Edits to a minibinder against a bacterial NUDIX hydrolase

The target is a NUDIX hydrolase from a Burkholderiaceae bacterium.

Target sequence: MPKSVSCGVIVRRAVGELLLGHATGSNYWDIPKGVRDAGETSIAAALRELREEAGIALRDDQLLDLGLHKYLPRKDLHLFALDPPEPTLDINACSCSTHYTPRYGGRELPEVDAYRWSSRLQVPELCGKNMVRVLMSLDW

Starting binder, the first reference: PADAYEAEFRLLEAEAEDVRRNPRSDDFVTRRRALLARLEAFRARLGRSQGGRRDRRIRQIARRLNRLVDYFEELDDEARYERAQ

The predicted pose of the binder on its target:
Amino acid sequence: MPKSVSCGVIVRRAVGELLLGHATGSNYWDIPKGVRDAGETSIAAALRELREEAGIALRDDQLLDLGLHKYLPRKDLHLFALDPPEPTLDINACSCSTHYTPRYGGRELPEVDAYRWSSRLQVPELCGKNMVRVLMSLDW
Amino acid sequence: PADAYEAEFRLLEAEAEDVRRNPRSDDFVTRRRALLARLEAFRARLGRSQGGRRDRRIRQIARRLNRLVDYFEELDDEARYERAQ
């Protein structure tokens, strides 16, 4: 089967500090990312997922292309970084516009329910093992 | 149709939760791998739905399905990594 590609943005407020979102109902944090649609460029997908998952609007010319990386057996990861870092970005203004209904019913919940800044040293404590491997292989 | 896809997804979602809550069962690895294959097959069918990309309900199913696939792929990859250590 062809590999899918997820596209994501390393949003930085400073060198070595990136934005993470908490996946609702899970034990892990992740960068804003999602699967590239057919006919969509990687940078367009990354920007779309950033708007959807964090409510952050960036322009193409603010992103540094960090390339395509092996991520999961059947999924590659195309990463971009906000360059230069944006020290005035307010995580309290972040919001997730994508929602789901929990299996047991009730009101819809956002797919991302919390945001934080994370240092490079904190990434291994917060993210999944494969995301850690990719992020720690890069300078940000 | 979106209703049929939602019903199928809900069944897969329920089985995924059962697998997740029983990691020490004797059949955990077998069930986990079988479920991942079913999730991937469902994703392929959903991706072939031309109207699905514009249907809000189909897009929500696809996003949640991708999260389930990622979870079980990562769990399977962690098991391989641990054995290689």

All structures here are computed models, and every effect on binding is an estimate from them that no experiment has yet tested.

1. Here's what R53I does to this binder: it is predicted to lower affinity. Arg53 sits in the loop between helices 2 and 3 and has no lasting contact with the target in the reference. With Ile53, the model no longer settles on a trustworthy placement. No lost contact accounts for this; perhaps a greasy side chain simply suits this loop less well than a charged one. The reference stays as it was.

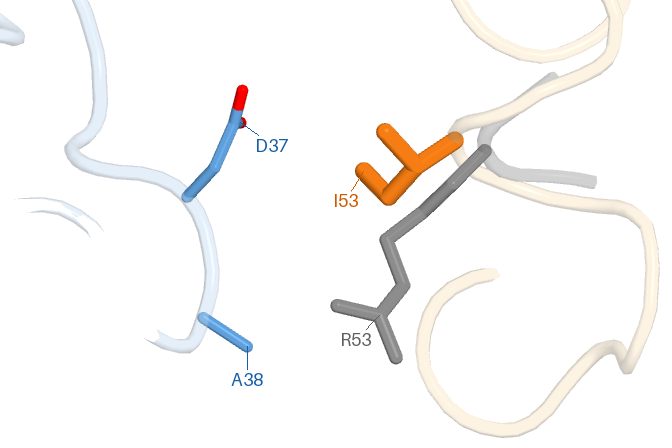
Close-up of R53I, with the old side chain gray, the new one orange and the target's Asp37 and Ala38 blue. Each close-up shows one of several predicted models, with close polar atoms joined by dashes; the text follows the consensus of the predictions, so the two can differ.

2. If E13Q is made, binding to the target is likely to be poorer. Glu13, on helix 1, lies against the target's Arg103 in the reference. Gln13 is almost the same size but carries no charge, and its modeled position can't be relied on. The likely reason is that a neutral side chain has less to offer a positive arginine. The reference is kept.

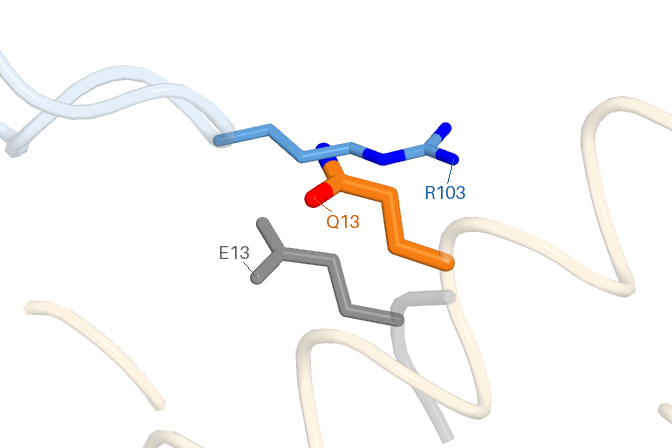
Close-up of E13Q beside the target's Arg103.

3. The binder is changed by Y81E. What follows for binding is, by prediction, no net effect. Tyr81, near the end of helix 3, only grazes the target's Lys129. Glu81 forms a salt bridge with that lysine, as opposite charges should. Elsewhere, the binder's Arg59 gains a salt bridge with the target's Glu52, and its Gln60 a hydrogen bond to the backbone of His99. Even so, the estimate doesn't move, so added contacts aren't proof of a gain. The reference doesn't change.

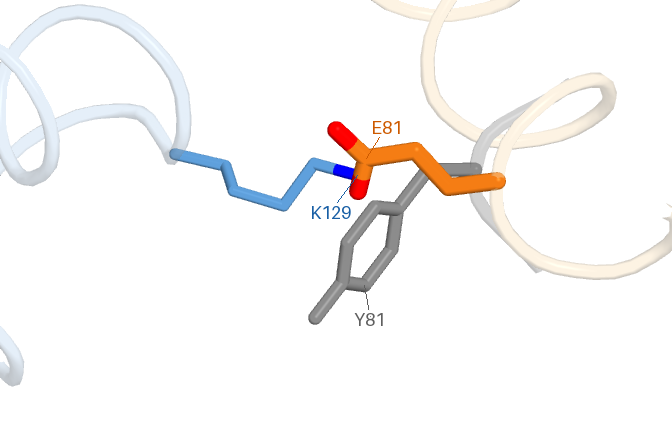
Close-up of Y81E beside the target's Lys129.

4. Here's what A14D and R64H together do to this binder: they are predicted to leave affinity about the same. On helix 1, Ala14 touches the target's Arg103, and Asp14 makes a salt bridge with it. On helix 3, Arg64 lies against the target's Tyr100, and His64 still does. Keeping an aromatic or charged partner for Tyr100 may help this mutant hold level, but the two edits can't be judged separately. Neither is carried forward.

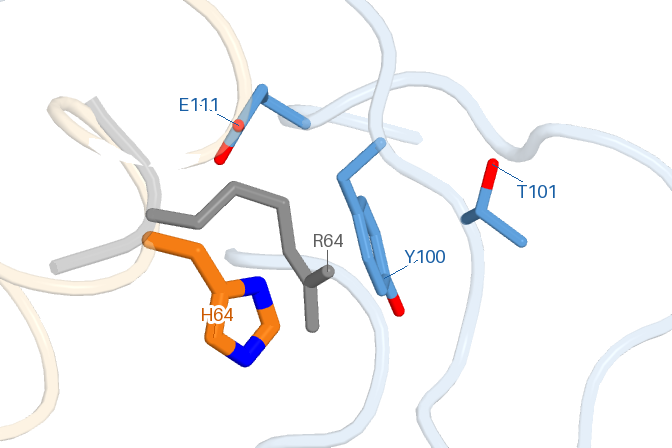
Close-up of R64H beside the target's Tyr100, Thr101 and Glu111.

5. If R64Y is made, binding to the target is likely to be much poorer. The reference's Arg64 rests on the target's Tyr100. Tyr64 is also large, but it lacks arginine's positive charge, and the model finds no dependable placement for it. Loss of that charge is a plausible cause, since the target's Glu111 is close by. The reference keeps Arg64.

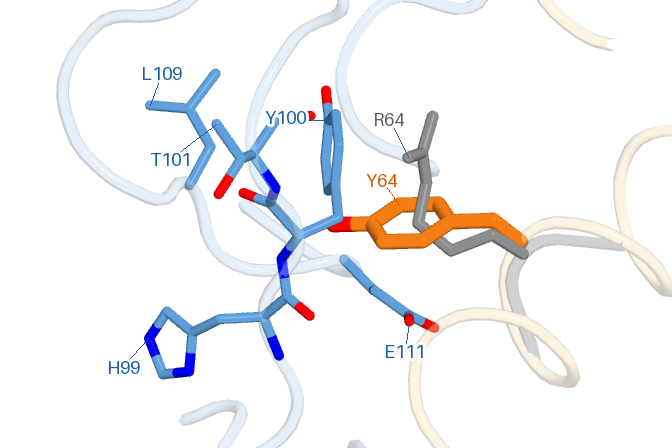
Close-up of R64Y, laid onto the earlier design's pose, with the target's His99, Tyr100, Thr101, Leu109 and Glu111.

6. The binder is changed by E40L. What follows for binding is, by prediction, no net effect. Glu40, on helix 2, both touches the target's Arg74 and forms a salt bridge with it. Leu40 gives up the salt bridge but keeps the contact, presumably through the long carbon chain of the arginine. At this position, then, the charge pair appears dispensable. The reference stays in place.

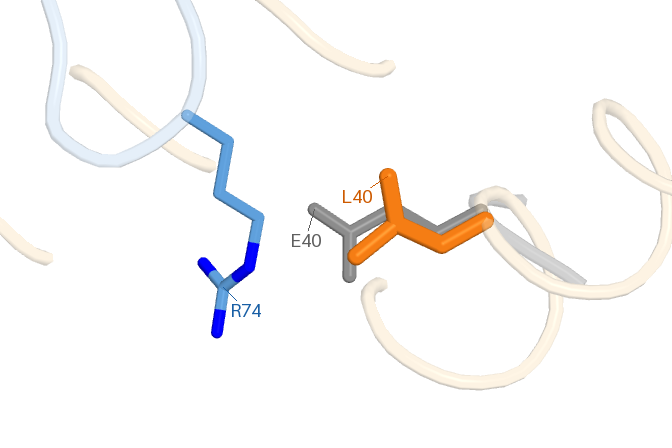
Close-up of E40L beside the target's Arg74.

7. Here's what R43K does to this binder: it is predicted to keep affinity about where it was. Arg43, on helix 2, has no lasting contact with the target, and Lys43 merely brushes Ser4. Both are long and positive, so little change is expected. Elsewhere the binder's Arg10 now meets the target's Arg103 and Gln60 engages His99, while Asn66 loses its contact with Val35. The reference is unaltered.

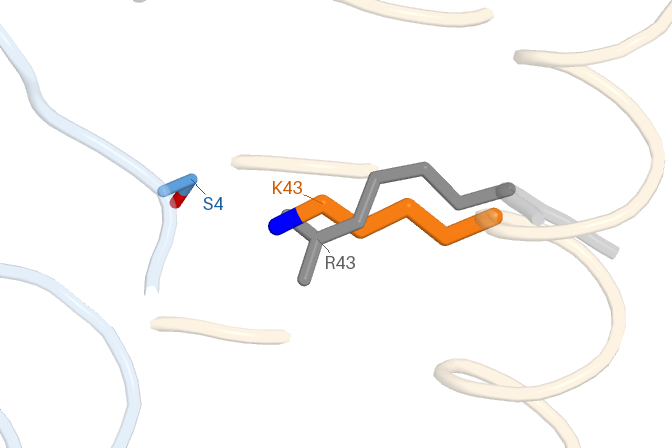
Close-up of R43K beside the target's Ser4.

8. If E6K is made, binding to the target is likely to be better. Residue 6 is on helix 1 and has no lasting target contact as either Glu or Lys. Elsewhere, Gln60 gains a hydrogen bond to the backbone of the target's His99, while Asp77 loses its hydrogen bond to Asn130. The same Gln60 bond appears in mutants predicted to be no better, so the contacts don't explain this gain. Lys6 is carried forward into the new reference.

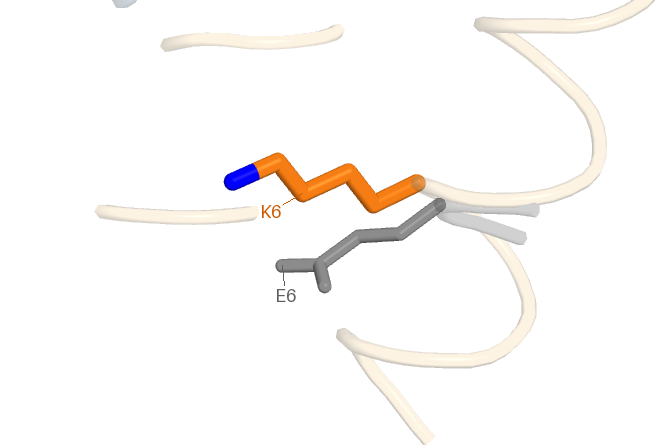
Close-up of E6K, where no target residue is close enough to be drawn.

9. The binder is changed by E74F. What follows for binding is a large predicted impairment. In the reference, Glu74 on helix 3 lightly touches the target's Leu72, Lys129 and Asn130. Phe74 is bulky and uncharged, and the model can't place it with any certainty. Leu72 might welcome an aromatic ring, but the neighboring lysine and asparagine probably favor something polar. The reference keeps Glu74.

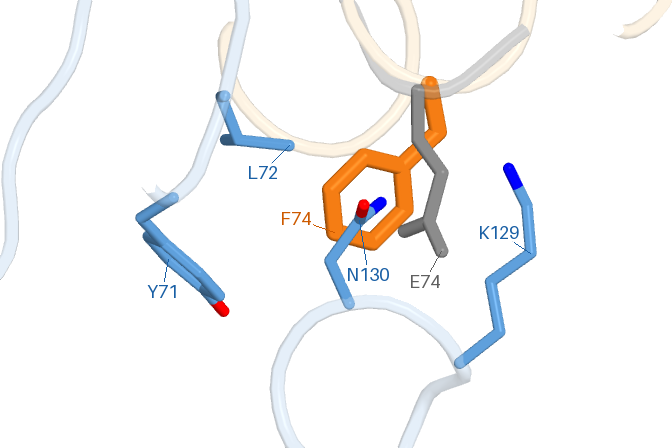
Close-up of E74F, laid onto the earlier design's pose, with the target's Tyr71, Leu72, Lys129 and Asn130.

10. Here's what A14L does to this binder: it is predicted to lower affinity strongly. Ala14 makes slight contact with the target's Arg103. Leu14 is larger and just as nonpolar, and its modeled position is unreliable. Extra greasy bulk beside a charged arginine is a likely cause; Asp14, tried earlier alongside R64H, at least offered that arginine an opposite charge. The reference keeps Ala14.

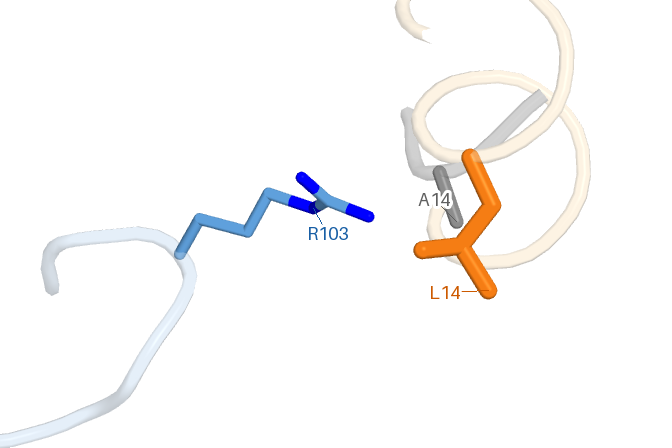
Close-up of A14L beside the target's Arg103.

11. If R64Y is made again, now with Lys6 present, binding to the target is likely to be much poorer. Arg64 still lies against the target's Tyr100, and Tyr64 again lacks a dependable placement. The earlier inference holds: an aromatic ring without a positive charge seems a poor substitute here. The result repeats in a changed binder, which makes it more convincing. The reference retains Arg64.

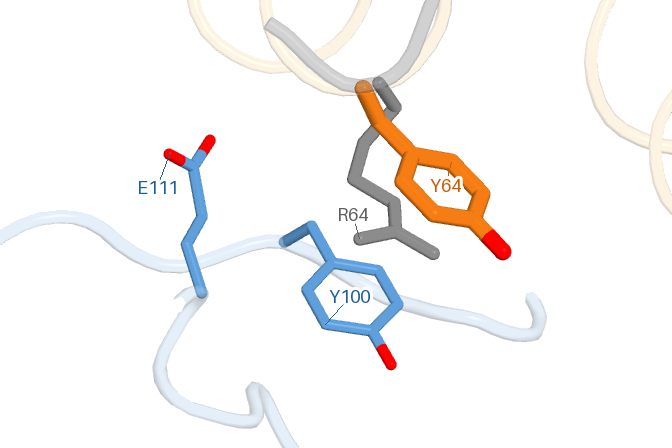
Close-up of R64Y beside the target's Tyr100 and Glu111.

12. The binder is changed by R10K and E74S. What follows for binding is a large predicted impairment. Arg10, on helix 1, hydrogen-bonds to the backbone of the target's Thr101 and touches Arg103; Glu74 grazes Leu72, Lys129 and Asn130. Neither Lys10 nor Ser74 is placed with confidence. Ser74 is small and uncharged, while Lys10 keeps the charge but not arginine's broad hydrogen-bonding group. Either could be at fault, or both. The reference is retained.

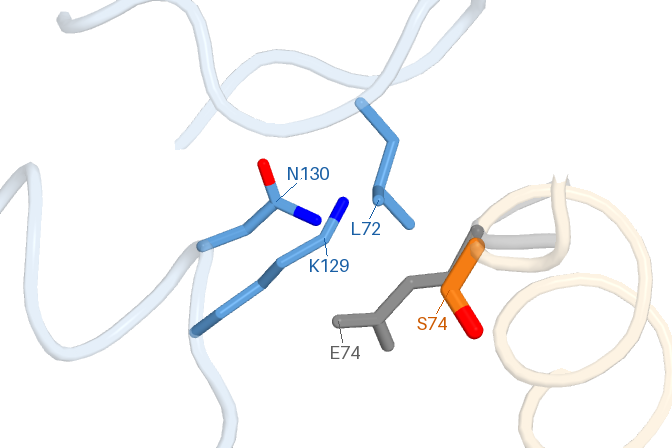
Close-up of E74S, laid onto the earlier design's pose, with the target's Leu72, Lys129 and Asn130.

13. Here's what R59S does to this binder: it is predicted to lower affinity strongly. Arg59, on helix 3, forms salt bridges with the target's Asp37 and Glu52, though it also sits near the like-charged Arg48. Ser59 is short and neutral, and the model gives it no dependable position. Losing the partner for two acidic residues probably outweighs any relief from the nearby arginine. The reference keeps Arg59.

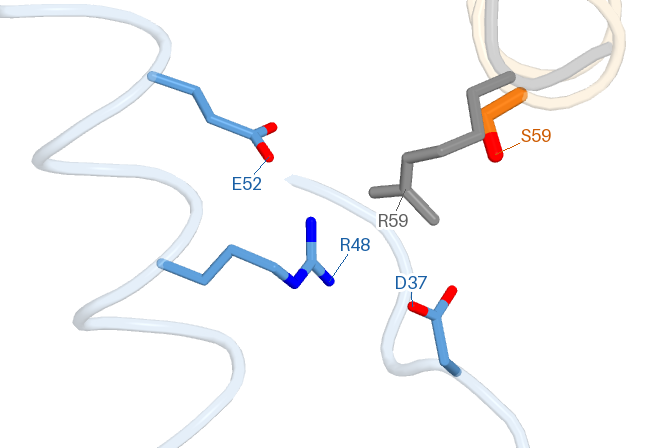
Close-up of R59S, laid onto the earlier design's pose, with the target's Asp37, Arg48 and Glu52.

14. If E17K and R63M are made together, binding to the target is likely to be much poorer. Glu17, on helix 1, skims the target's Arg103. Arg63, on helix 3, makes salt bridges with Glu49, Glu52 and Glu53 and touches Thr98 and Glu111. Lys17 puts a positive charge near an arginine, and Met63 removes one from an acidic patch. Both changes look unfavorable on charge, but their shares can't be separated. The reference carries on unchanged.

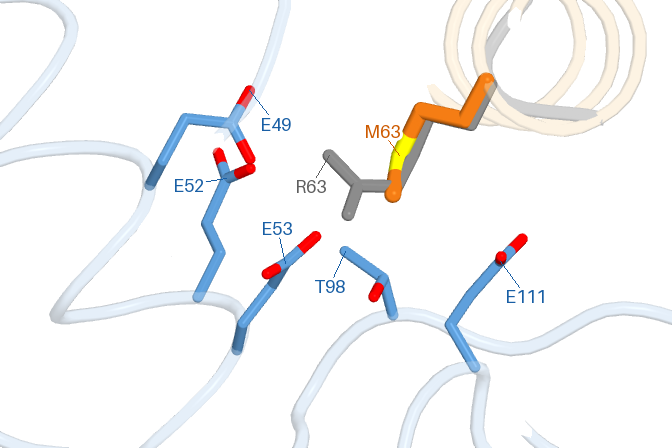
Close-up of R63M, laid onto the earlier design's pose, with the target's Glu49, Glu52, Glu53, Thr98 and Glu111.

15. The binder is changed by D77Q. What follows for binding is a predicted enhancement. Asp77, on helix 3, touches the target's Pro73. Gln77 keeps that contact and adds a hydrogen bond to Asn130. A longer, neutral, polar side chain may simply suit an asparagine better. Glu73 loses its touch on Leu72, and Arg43 no longer crowds the like-charged Lys75. Gln77 joins Lys6 in the new reference.

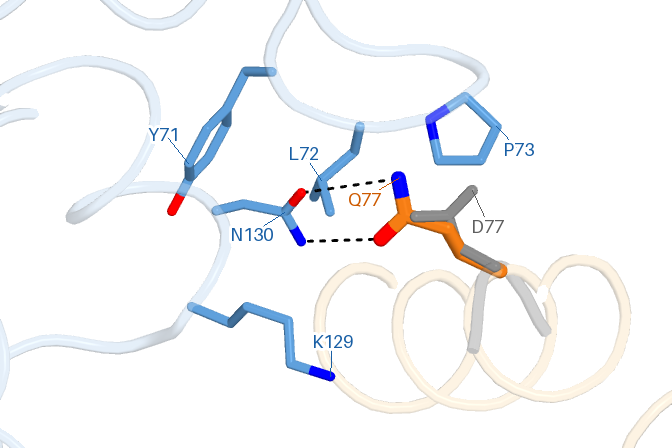
Close-up of D77Q beside the target's Tyr71, Leu72, Pro73, Lys129 and Asn130.

16. Here's what E73D and Y81E together do to this binder: they are predicted to raise affinity. Both lie on helix 3. Glu73 touches the target's Arg74; Asp73 touches Pro73 and Arg74, forms a salt bridge with Arg74 and hydrogen-bonds to its backbone. Tyr81 has no lasting contact, whereas Glu81 pairs with Lys129. The binder's Asp76 also gains a salt bridge with Arg74, and Leu36 a contact with it. Better charge pairing is a reasonable explanation. Y81E alone made no difference in the starting binder, but E73D was never tested alone, so credit stays shared. Both edits enter the new reference.

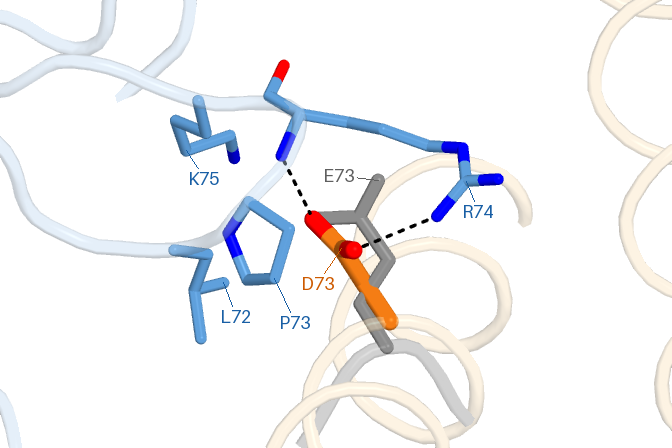
Close-up of E73D beside the target's Leu72, Pro73, Arg74 and Lys75.

17. If R64N is made, binding to the target is likely to be poorer. Arg64 touches the target's Tyr100 and forms a salt bridge with Glu111. Asn64 still reaches Tyr100 but, being neutral, can't pair with Glu111. Arg63 takes up a salt bridge with Glu111, yet Arg67 loses its own, and Asp70 loses contact with Lys75. The missing charge at position 64 probably matters most. The reference keeps Arg64.

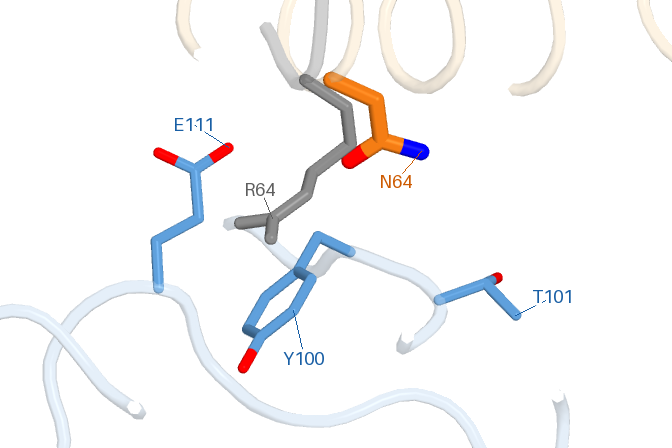
Close-up of R64N beside the target's Tyr100, Thr101 and Glu111.

The best design overall is therefore the reference carrying E6K, E73D, D77Q and Y81E, with a large predicted improvement over the starting binder.

Final binder: PADAYKAEFRLLEAEAEDVRRNPRSDDFVTRRRALLARLEAFRARLGRSQGGRRDRRIRQIARRLNRLVDYFDELDQEAREERAQ

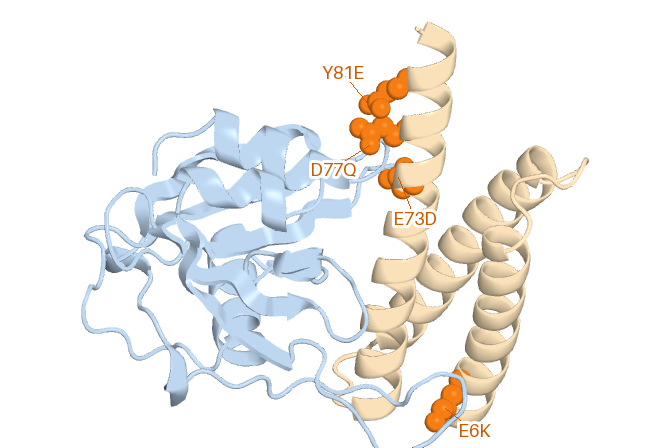
The whole final complex, with the target pale blue, the binder pale orange and the side chains that differ from the start shown as orange spheres.

What this target wants from a binder, as far as the predictions go, is charge placed to match its own. Helix 3 carries most of the interface. At its start, the predictions favor arginine at 59 and 64, facing the target's Glu52 and Glu111; serine at 59, and tyrosine or asparagine at 64, are disfavored. Histidine at 64 held level only alongside A14D. Arg63 looks similar in role, but was tested only in a pair.

Further along, the target turns positive, with Arg74, Lys75 and Lys129. Acidic side chains suit positions 70, 73, 76 and 81 in the final model, though the gain at 73 and 81 came from a joint change. Position 77 favors neutral, polar glutamine near Asn130, and position 74 is better left as glutamate than made phenylalanine.

On helix 1, the target's Arg103 favors glutamate at 13 and a small residue at 14, where leucine is disfavored. Arg10 and Glu17 are best kept, though each was changed only with a partner. Helix 2 is more forgiving: positions 40 and 43 tolerated their edits. The loop at 53 is best spared isoleucine, and the benefit of Lys6 remains unexplained.